The target was a ferroxidase from Euplotes crassus: MLANKRLLLKTLSARSAFFFCSIPSDKDLPMSKYHEISDHFLESLCEQFEAIDQSEIDDVILSQGVLRIDLADEKSTYIINKQSPNKQIWLSSPMSGPYRFDLDLESNKWVGKGEDCILDLLSKELSEWTGEEVQFVYENDLL

The starting design was a 63-residue minibinder: QSEEEEEEIIRRLQAEFKYLVDILMAANEEDGEGELSEEEFDEIGERIMEVQREIYQRKKRLQ

Predicted structure:
Amino acid sequence: MLANKRLLLKTLSARSAFFFCSIPSDKDLPMSKYHEISDHFLESLCEQFEAIDQSEIDDVILSQGVLRIDLADEKSTYIINKQSPNKQIWLSSPMSGPYRFDLDLESNKWVGKGEDCILDLLSKELSEWTGEEVQFVYENDLL
Amino acid sequence: QSEEEEEEIIRRLQAEFKYLVDILMAANEEDGEGELSEEEFDEIGERIMEVQREIYQRKKRLQ
Repeated sequence: MLANKRLLLKTLSARSAFFFCSIPSDKDLPMSKYHEISDHFLESLCEQFEAIDQSEIDDVILSQGVLRIDLADEKSTYIINKQSPNKQIWLSSPMSGPYRFDLDLESNKWVGKGEDCILDLLSKELSEWTGEEVQFVYENDLL
Repeated sequence: QSEEEEEEIIRRLQAEFKYLVDILMAANEEDGEGELSEEEFDEIGERIMEVQREIYQRKKRLQ
């Protein structure tokens, strides 16, 4: 496992990769920066879920890059977690299934296929679940 | 009868889902002893998403 990691880095030598790979800027994102941004995002999202009325949300737990939200029906659980090898955030929605989001460096938002961001998806689904307007926002908009 | 079998399959999938989530949350410390490898973390995450999709599709068929 560690040997494969070092071999992979060697075969992607900066000289060769940089001459051919000028496309996705998020592949150049340092792992430490990915962790900083993704951890901060999950912490903010955790706080926003904790602010939802207890009658709608049974439990909100953030541990080690995994955010778990149990809905008050005792059977529905959202999982939002880091996937460091791909520098992604993954979502397991009880309402609509799984999603994968990439960090868009221009907007600094986590976006999936079709340009929907994770917060728009969660806002739509939680609004439908609660019957009230629920809007999750990126941290800069919280202040 | 068929409906009861489907409900039992869903219950087992839900139990697996909870078990996998617990493993992921308990063992994902980056720098600690007993940390999941990148491959193990990815593998469990993939399994969680597969199980949740199966639960969703099976519940939809019961409605």

The site lay mostly on the target's β-strands, with two binder helices resting against them. Helix 1 covered target Ile61, Val66, Thr77 and Ile79, and its Asp22 formed a salt bridge with target Arg68. Helix 2 ran across target Trp90, Ser92 and Pro98. Every structure and binding outcome here was predicted by computer, and none was measured.

## Variant 1

Per the model, Glu29Asp with Glu39Asn probably left affinity about the same. Binder Glu29, in a loop, had packed against target Gln64, whereas the shorter aspartate only grazed Ser63 and Gln64. Position 39 made no lasting contact either way. The pose shifted, but the starting sequence remained the working design.

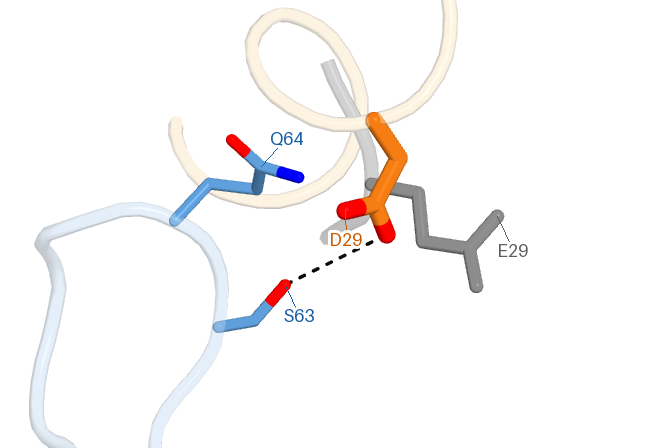
Glu29Asp beside target Ser63 and Gln64, with the old side chain gray, the new one orange and target residues blue. Each close-up shows one of several predicted models, with close polar atoms joined by dashes; the text goes by what most predictions agree on, which may be fewer bonds.

## Variant 2

By the model's reckoning, Val21Met with Arg53Ile made a weaker binder. Val21 had rested on target Ile79, and Arg53 on target Pro98. The variant could not be placed reliably and was dropped. Methionine may have been too long for the space at 21.

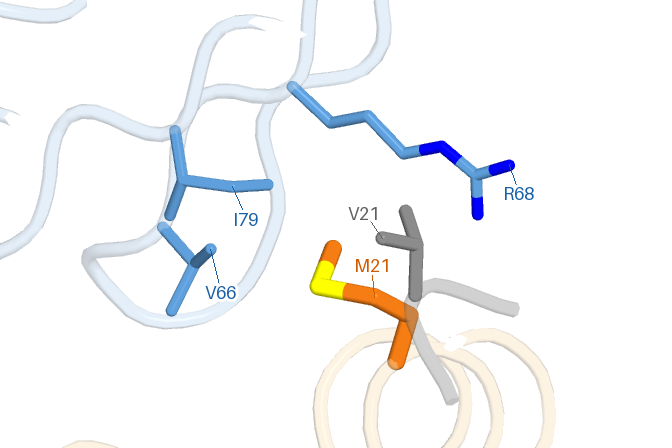
Val21Met with target Val66, Arg68 and Ile79.

## Variant 3

The Phe41Tyr, Glu46Tyr and Arg53Ile variant showed poorer predicted binding. Three helix 2 contacts faded together: position 41 now only brushed target Gln83, 46 left target Trp90, and 53 left target Pro98. Larger rings had added no packing, and the variant was set aside.

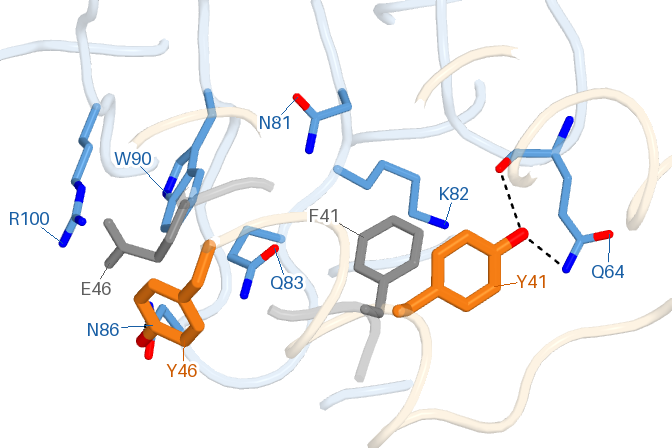
Phe41Tyr and Glu46Tyr near target Gln83, Trp90 and Arg100.

## Variant 4

Per the model, Glu38Asp with Tyr56Asp probably lowered affinity, and neither was kept. No dependable pose emerged. Glu38 had hardly reached target Pro85, while Tyr56 had lain against target Met95 and Ser96, so trading that broad ring for a small charged group was the likelier cause.

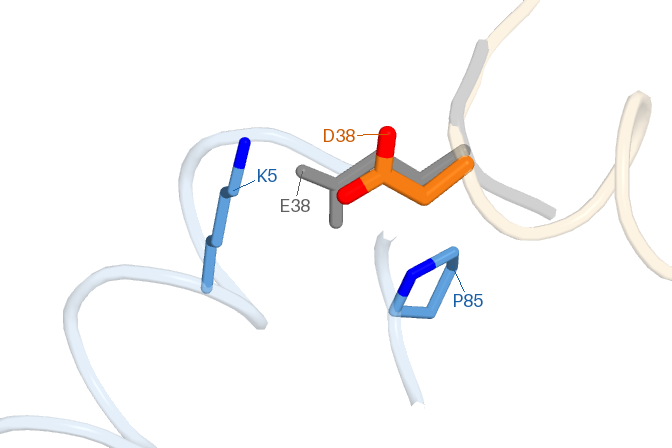
Glu38Asp, overlaid on the earlier pose, with target Lys5 and Pro85.

## Variant 5

By the model's reckoning, Lys18Leu, Gly45Leu and Gln52Met made a far stronger binder. Leu18 reached target Thr77, where lysine had made no steady contact. Leu45 packed on target Asn81 and Trp90, which had been barely within glycine's reach. Met52 gave up glutamine's hydrogen bond to the target Thr77 backbone but spread across Ser92, Ser93, Gly97 and Pro98.

The pose shifted too, with Phe17 gaining target Ser92 and Met49 gaining target Arg100. Burying more nonpolar surface plausibly explained the gain, although no single substitution could be credited. This became the working design.

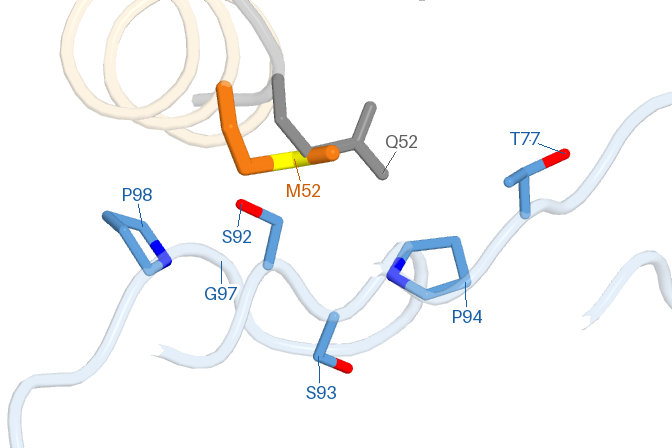
Gln52Met among target Thr77, Ser92, Ser93, Gly97 and Pro98.

## Variant 6

The Phe17Asn, Glu46Ile and Arg53His variant showed far poorer predicted binding, lacked a trustworthy pose and was discarded. Phe17 had covered target Thr77, Ile79 and Ser92, a span too wide for asparagine. Glu46 had packed on target Trp90 and formed a salt bridge with Arg100, which isoleucine cannot do. Either loss may have outweighed any relief from moving Arg53's charge away from target Arg100.

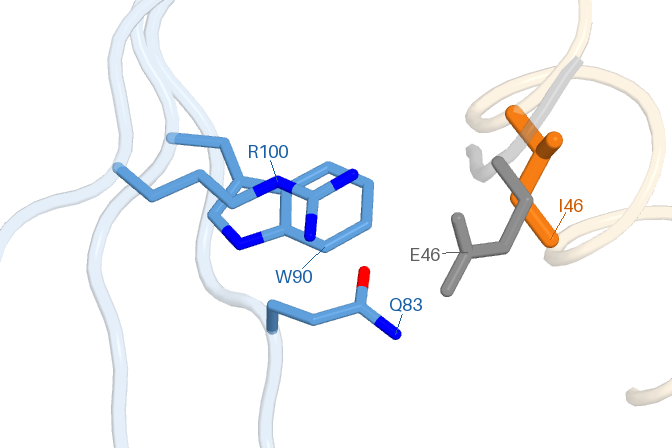
Glu46Ile with target Gln83, Trp90 and Arg100.

## Variant 7

Per the model, Asn28Arg, Leu45Asn and Glu46Asp probably lowered affinity sharply. The pose became uncertain, and none was kept. Asn28 had hydrogen-bonded to target Ser63, where arginine would need much more room. Asn45 put a polar amide in place of leucine's packing on target Trp90, and Asp46 kept its charge but had less reach toward target Arg100.

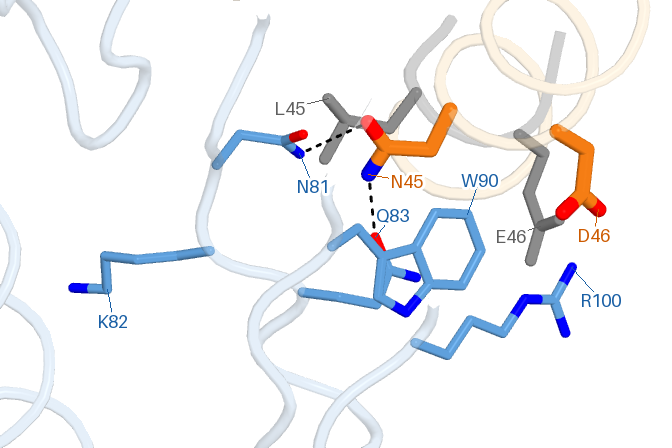
Leu45Asn and Glu46Asp near target Asn81, Trp90 and Arg100.

## Variant 8

By the model's reckoning, Asp22Trp, Asn28Thr and Tyr56Thr made a far weaker binder. Tryptophan removed the charge that paired with target Arg68, while the threonines replaced the amide bonded to target Ser63 and the ring lying on Ser96 and Gly97. With no credible pose, the cost could not be apportioned, and the working design stood.

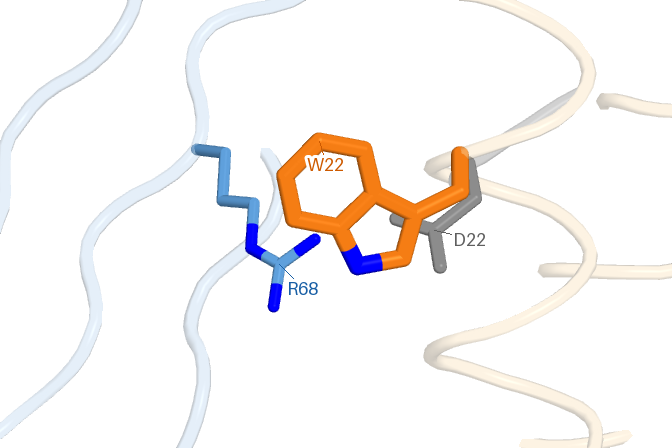
Asp22Trp, overlaid on the earlier pose, beside target Arg68.

## Variant 9

The Phe17Val and Ile48Tyr variant showed far poorer predicted binding and no reliable placement, so it was dropped. Valine kept position 17 nonpolar but was probably too small to bridge target Thr77, Ile79 and Ser92. Ile48 had only skimmed target Ser92, and a tyrosine there evidently did not compensate.

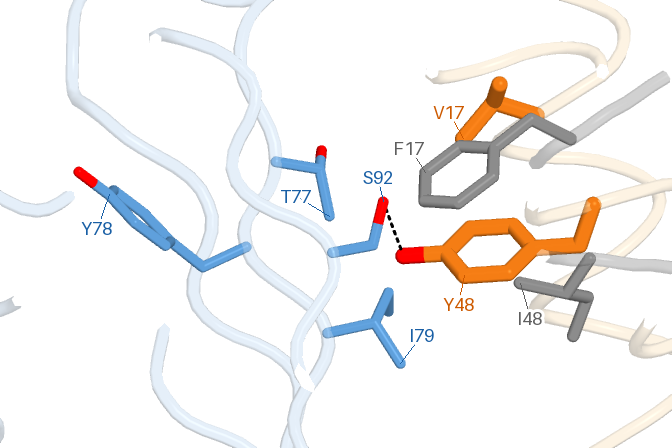
Phe17Val and Ile48Tyr with target Thr77, Tyr78, Ile79 and Ser92.

## Variant 10

Per the model, Met25Trp, Asn28Gln and Glu46Gln probably reduced affinity greatly, and all were abandoned. No convincing pose was found. Flexible Met25 had fitted among target Ile61, Val66 and Arg68, where a rigid indole might clash. Gln28 lengthened the amide that had bonded to target Ser63, and Gln46 removed the charge facing target Arg100.

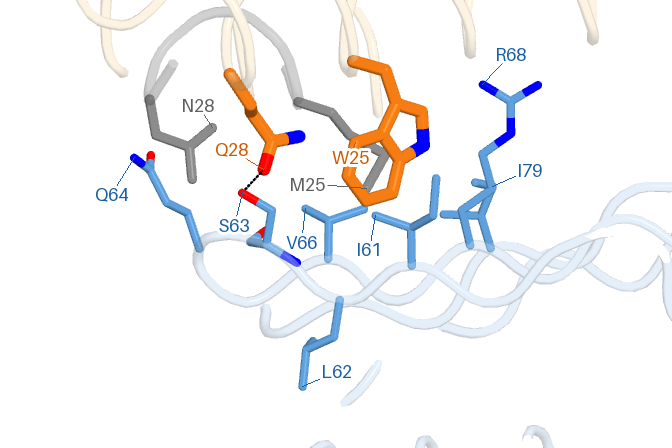
Met25Trp and Asn28Gln near target Ile61, Ser63, Gln64, Val66 and Arg68.

## Variant 11

By the model's reckoning, Val21Met, Leu45Ala and Met49Leu made a far weaker binder. It had no secure pose and was not kept. All three positions stayed nonpolar, which suggested that shape mattered. Met21 added length over target Ile79, Ala45 withdrew bulk from target Asn81 and Trp90, and branched Leu49 replaced a chain that had stretched across target Trp90, Pro98 and Arg100.

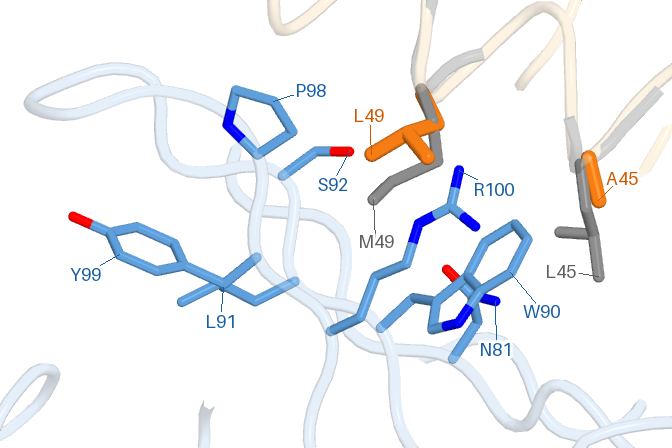
Met49Leu and Leu45Ala, overlaid on the earlier pose, near target Asn81, Trp90, Pro98 and Arg100.

## Variant 12

The Phe41Trp, Asp42Glu and Glu46Lys variant showed far poorer predicted binding and was set aside, its pose unresolved. The first two enlarged residues that had touched target Gln64 and Pro85, respectively. Lys46 was the clearest suspect, since it put a positive charge where glutamate had paired with target Arg100.

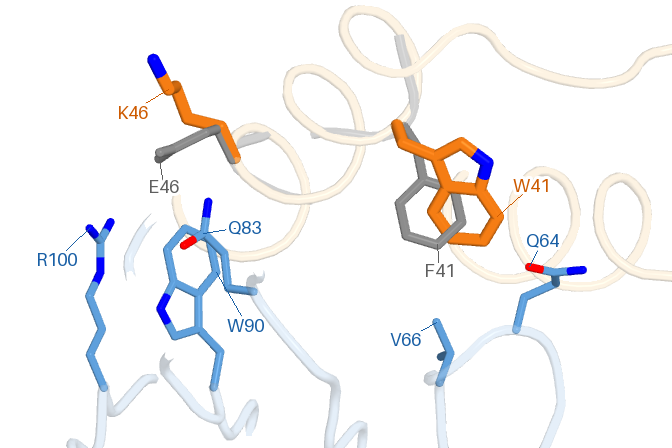
Glu46Lys and Phe41Trp, overlaid on the earlier pose, near target Gln64, Val66, Trp90 and Arg100.

## Variant 13

Per the model, Met49Arg, Arg53Phe and Tyr56Arg probably weakened affinity severely. The variant could not be positioned with confidence and was dropped. Phe53 removed one positive charge near target Arg100, but Arg49 introduced another where methionine had packed. Arg56 also sacrificed the ring against target Ser96 and Gly97.

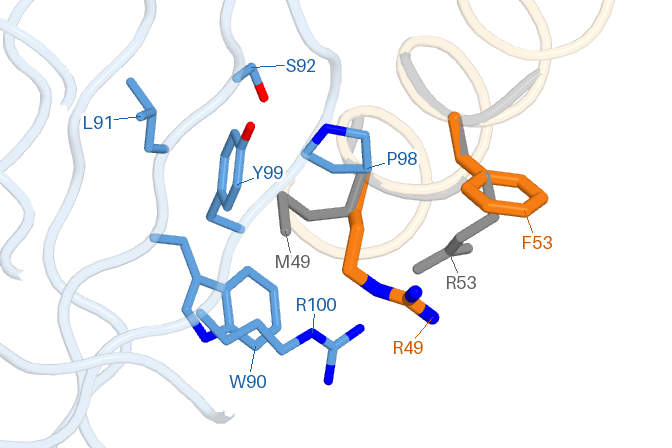
Met49Arg and Arg53Phe, overlaid on the earlier pose, near target Trp90, Pro98 and Arg100.

## Variant 14

By the model's reckoning, Arg53Gly with Lys59Arg made a stronger binder, which became the working design. Packing actually decreased: Gly53 scarcely met target Pro98, and Met52 lost that contact. Position 59 only grazed target Pro94, before and after.

Removing the repulsion between Arg53 and target Arg100 may have helped. Isoleucine, histidine and phenylalanine had also removed that arginine, yet appeared in variants that fared worse, so either small size mattered or their companion substitutions masked the benefit.

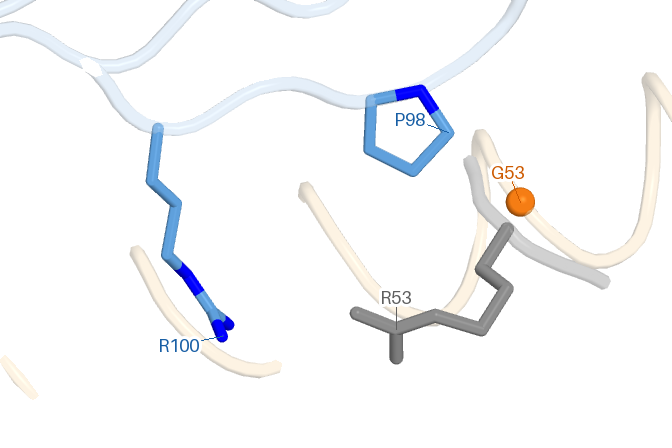
Arg53Gly with target Pro98 and Arg100.

## Variant 15

The Phe17Tyr, Asn28Leu and Asp42Gln variant showed better predicted binding, and all three were carried forward. Tyr17 lost target Ile79 but kept a ring on Thr77 and Ser92 and added a hydrogen bond to the Thr77 backbone. Asn28 had by now drifted to the edge of target Gln64. Leu28 packed on target Ser63, Gln64 and Val66, and its backbone hydrogen-bonded to the first two. Gln42 kept target Pro85 and gained a hydrogen bond to Gln83.

Elsewhere, Val21 gained target Arg68, while Leu18, Met25 and Leu45 lost target Thr77, Ser63 and Trp90, respectively. The new interactions apparently outweighed those losses.

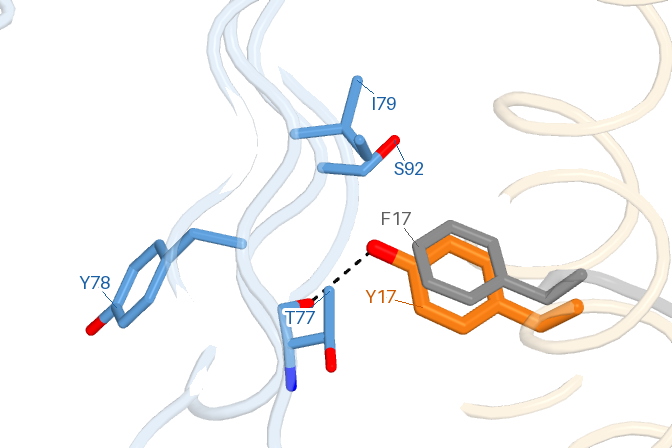
Phe17Tyr with target Thr77, Tyr78, Ile79 and Ser92.

## Variant 16

Per the model, Val21Ala with Lys60Gln probably made little difference to affinity, so the working design stayed. Ala21 still touched target Ile79 and exchanged packing on Arg68 for a hydrogen bond through its own backbone. Tyr17 gained a bond to the target Ser92 backbone, and position 60 remained off the interface.

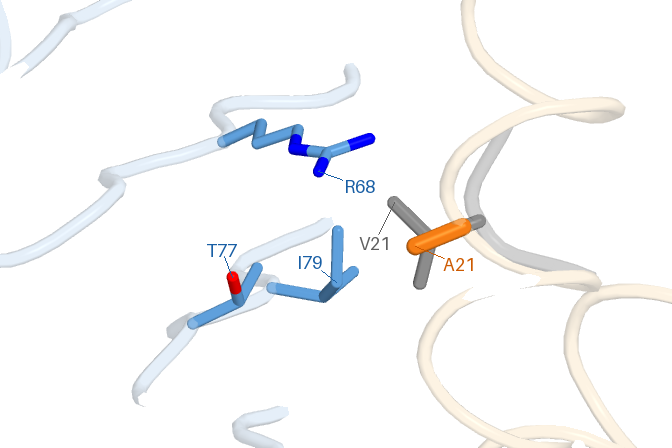
Val21Ala with target Arg68, Thr77 and Ile79.

## Variant 17

By the model's reckoning, Val21Ala, Phe41Ile and Ile44Thr made about as good a binder as the working design, which was retained. Ala21 and Tyr17 behaved as in the previous variant. Ile41 lost the ring's contact with target Val66, and position 44 had no steady contact in either form. Gln14, Gln42 and Met52 also let go of target Lys75, Pro85 and Pro94, respectively, so these contacts seemed dispensable, or their loss was offset.

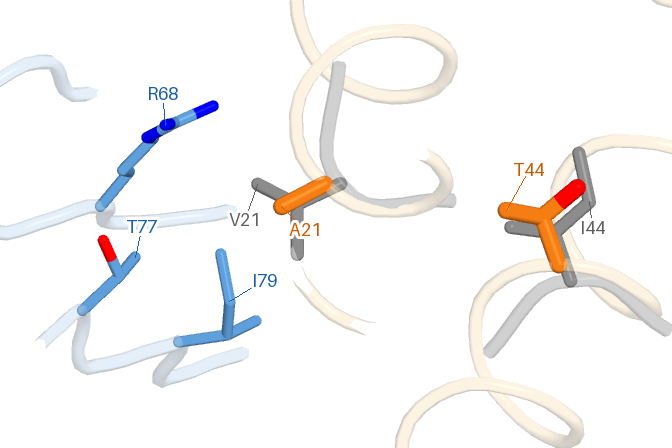
Val21Ala and Ile44Thr with target Arg68, Thr77 and Ile79.

## Variant 18

The Leu28Ile, Leu45Lys and Tyr56Phe variant showed poorer predicted binding and was not adopted. Ile28 kept the packing on target Ser63, Gln64 and Val66 but lost both backbone hydrogen bonds, and Phe41 slipped off Val66. Lys45 traded packing on target Asn81 for a hydrogen bond to Gln83. Phe56 still covered target Ser96 and Gly97 and added Met95, so positions 28 and 45 were the likelier causes.

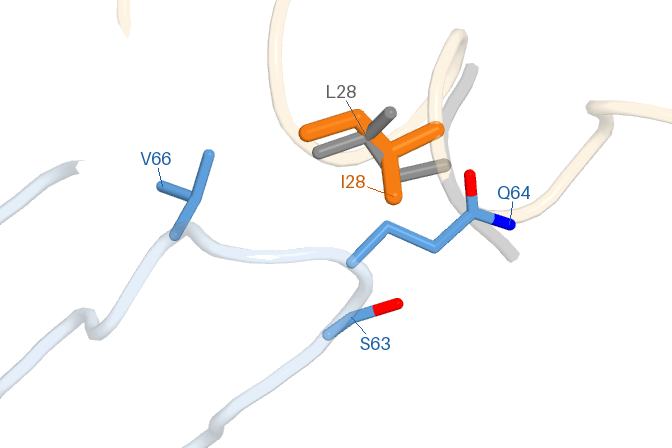
Leu28Ile with target Ser63, Gln64 and Val66.

## The final design

Variant 15 was the best overall, with a confidently modelled interface and far better predicted binding than the start. It carried Phe17Tyr, Lys18Leu, Asn28Leu, Asp42Gln, Gly45Leu, Gln52Met, Arg53Gly and Lys59Arg.

Its sequence was: QSEEEEEEIIRRLQAEYLYLVDILMAALEEDGEGELSEEEFQEILERIMEVMGEIYQRRKRLQ

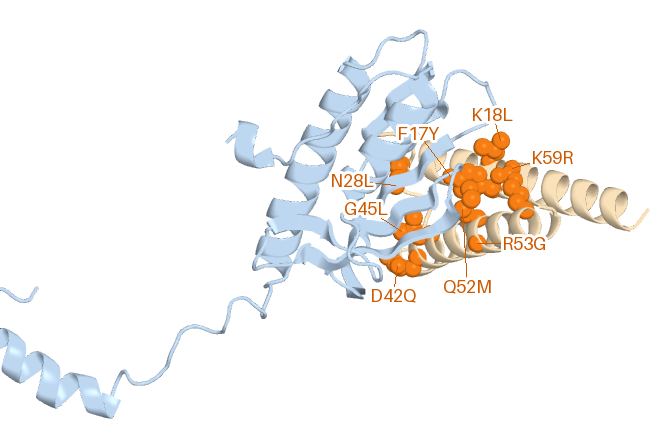
The whole final complex, with the target pale blue, the binder pale orange and side chains that differ from the start as orange spheres.

## What the target wants

Because substitutions came in groups, each preference is an inference. On helix 1, the predictions favored an aromatic ring at 17, ideally tyrosine, against target Thr77 and Ser92, and a small nonpolar residue at 21 over target Ile79. They also favored Asp22 opposite target Arg68, with Leu24, Met25 and Leu28 gathered around target Val66.

On helix 2, they favored Gln42 by target Gln83, Leu45 on target Asn81, and Glu46 beside target Trp90. Flexible methionines at 49 and 52 covered target Trp90, Pro98 and the Ser92 stretch, with glycine at 53 and a ring at 56 over target Ser96 and Gly97.

The predictions argued against losing the rings at 17 and 56, adding bulk at 21 or 25, making 45 small or polar, replacing Glu46, and placing positive charge near target Arg100.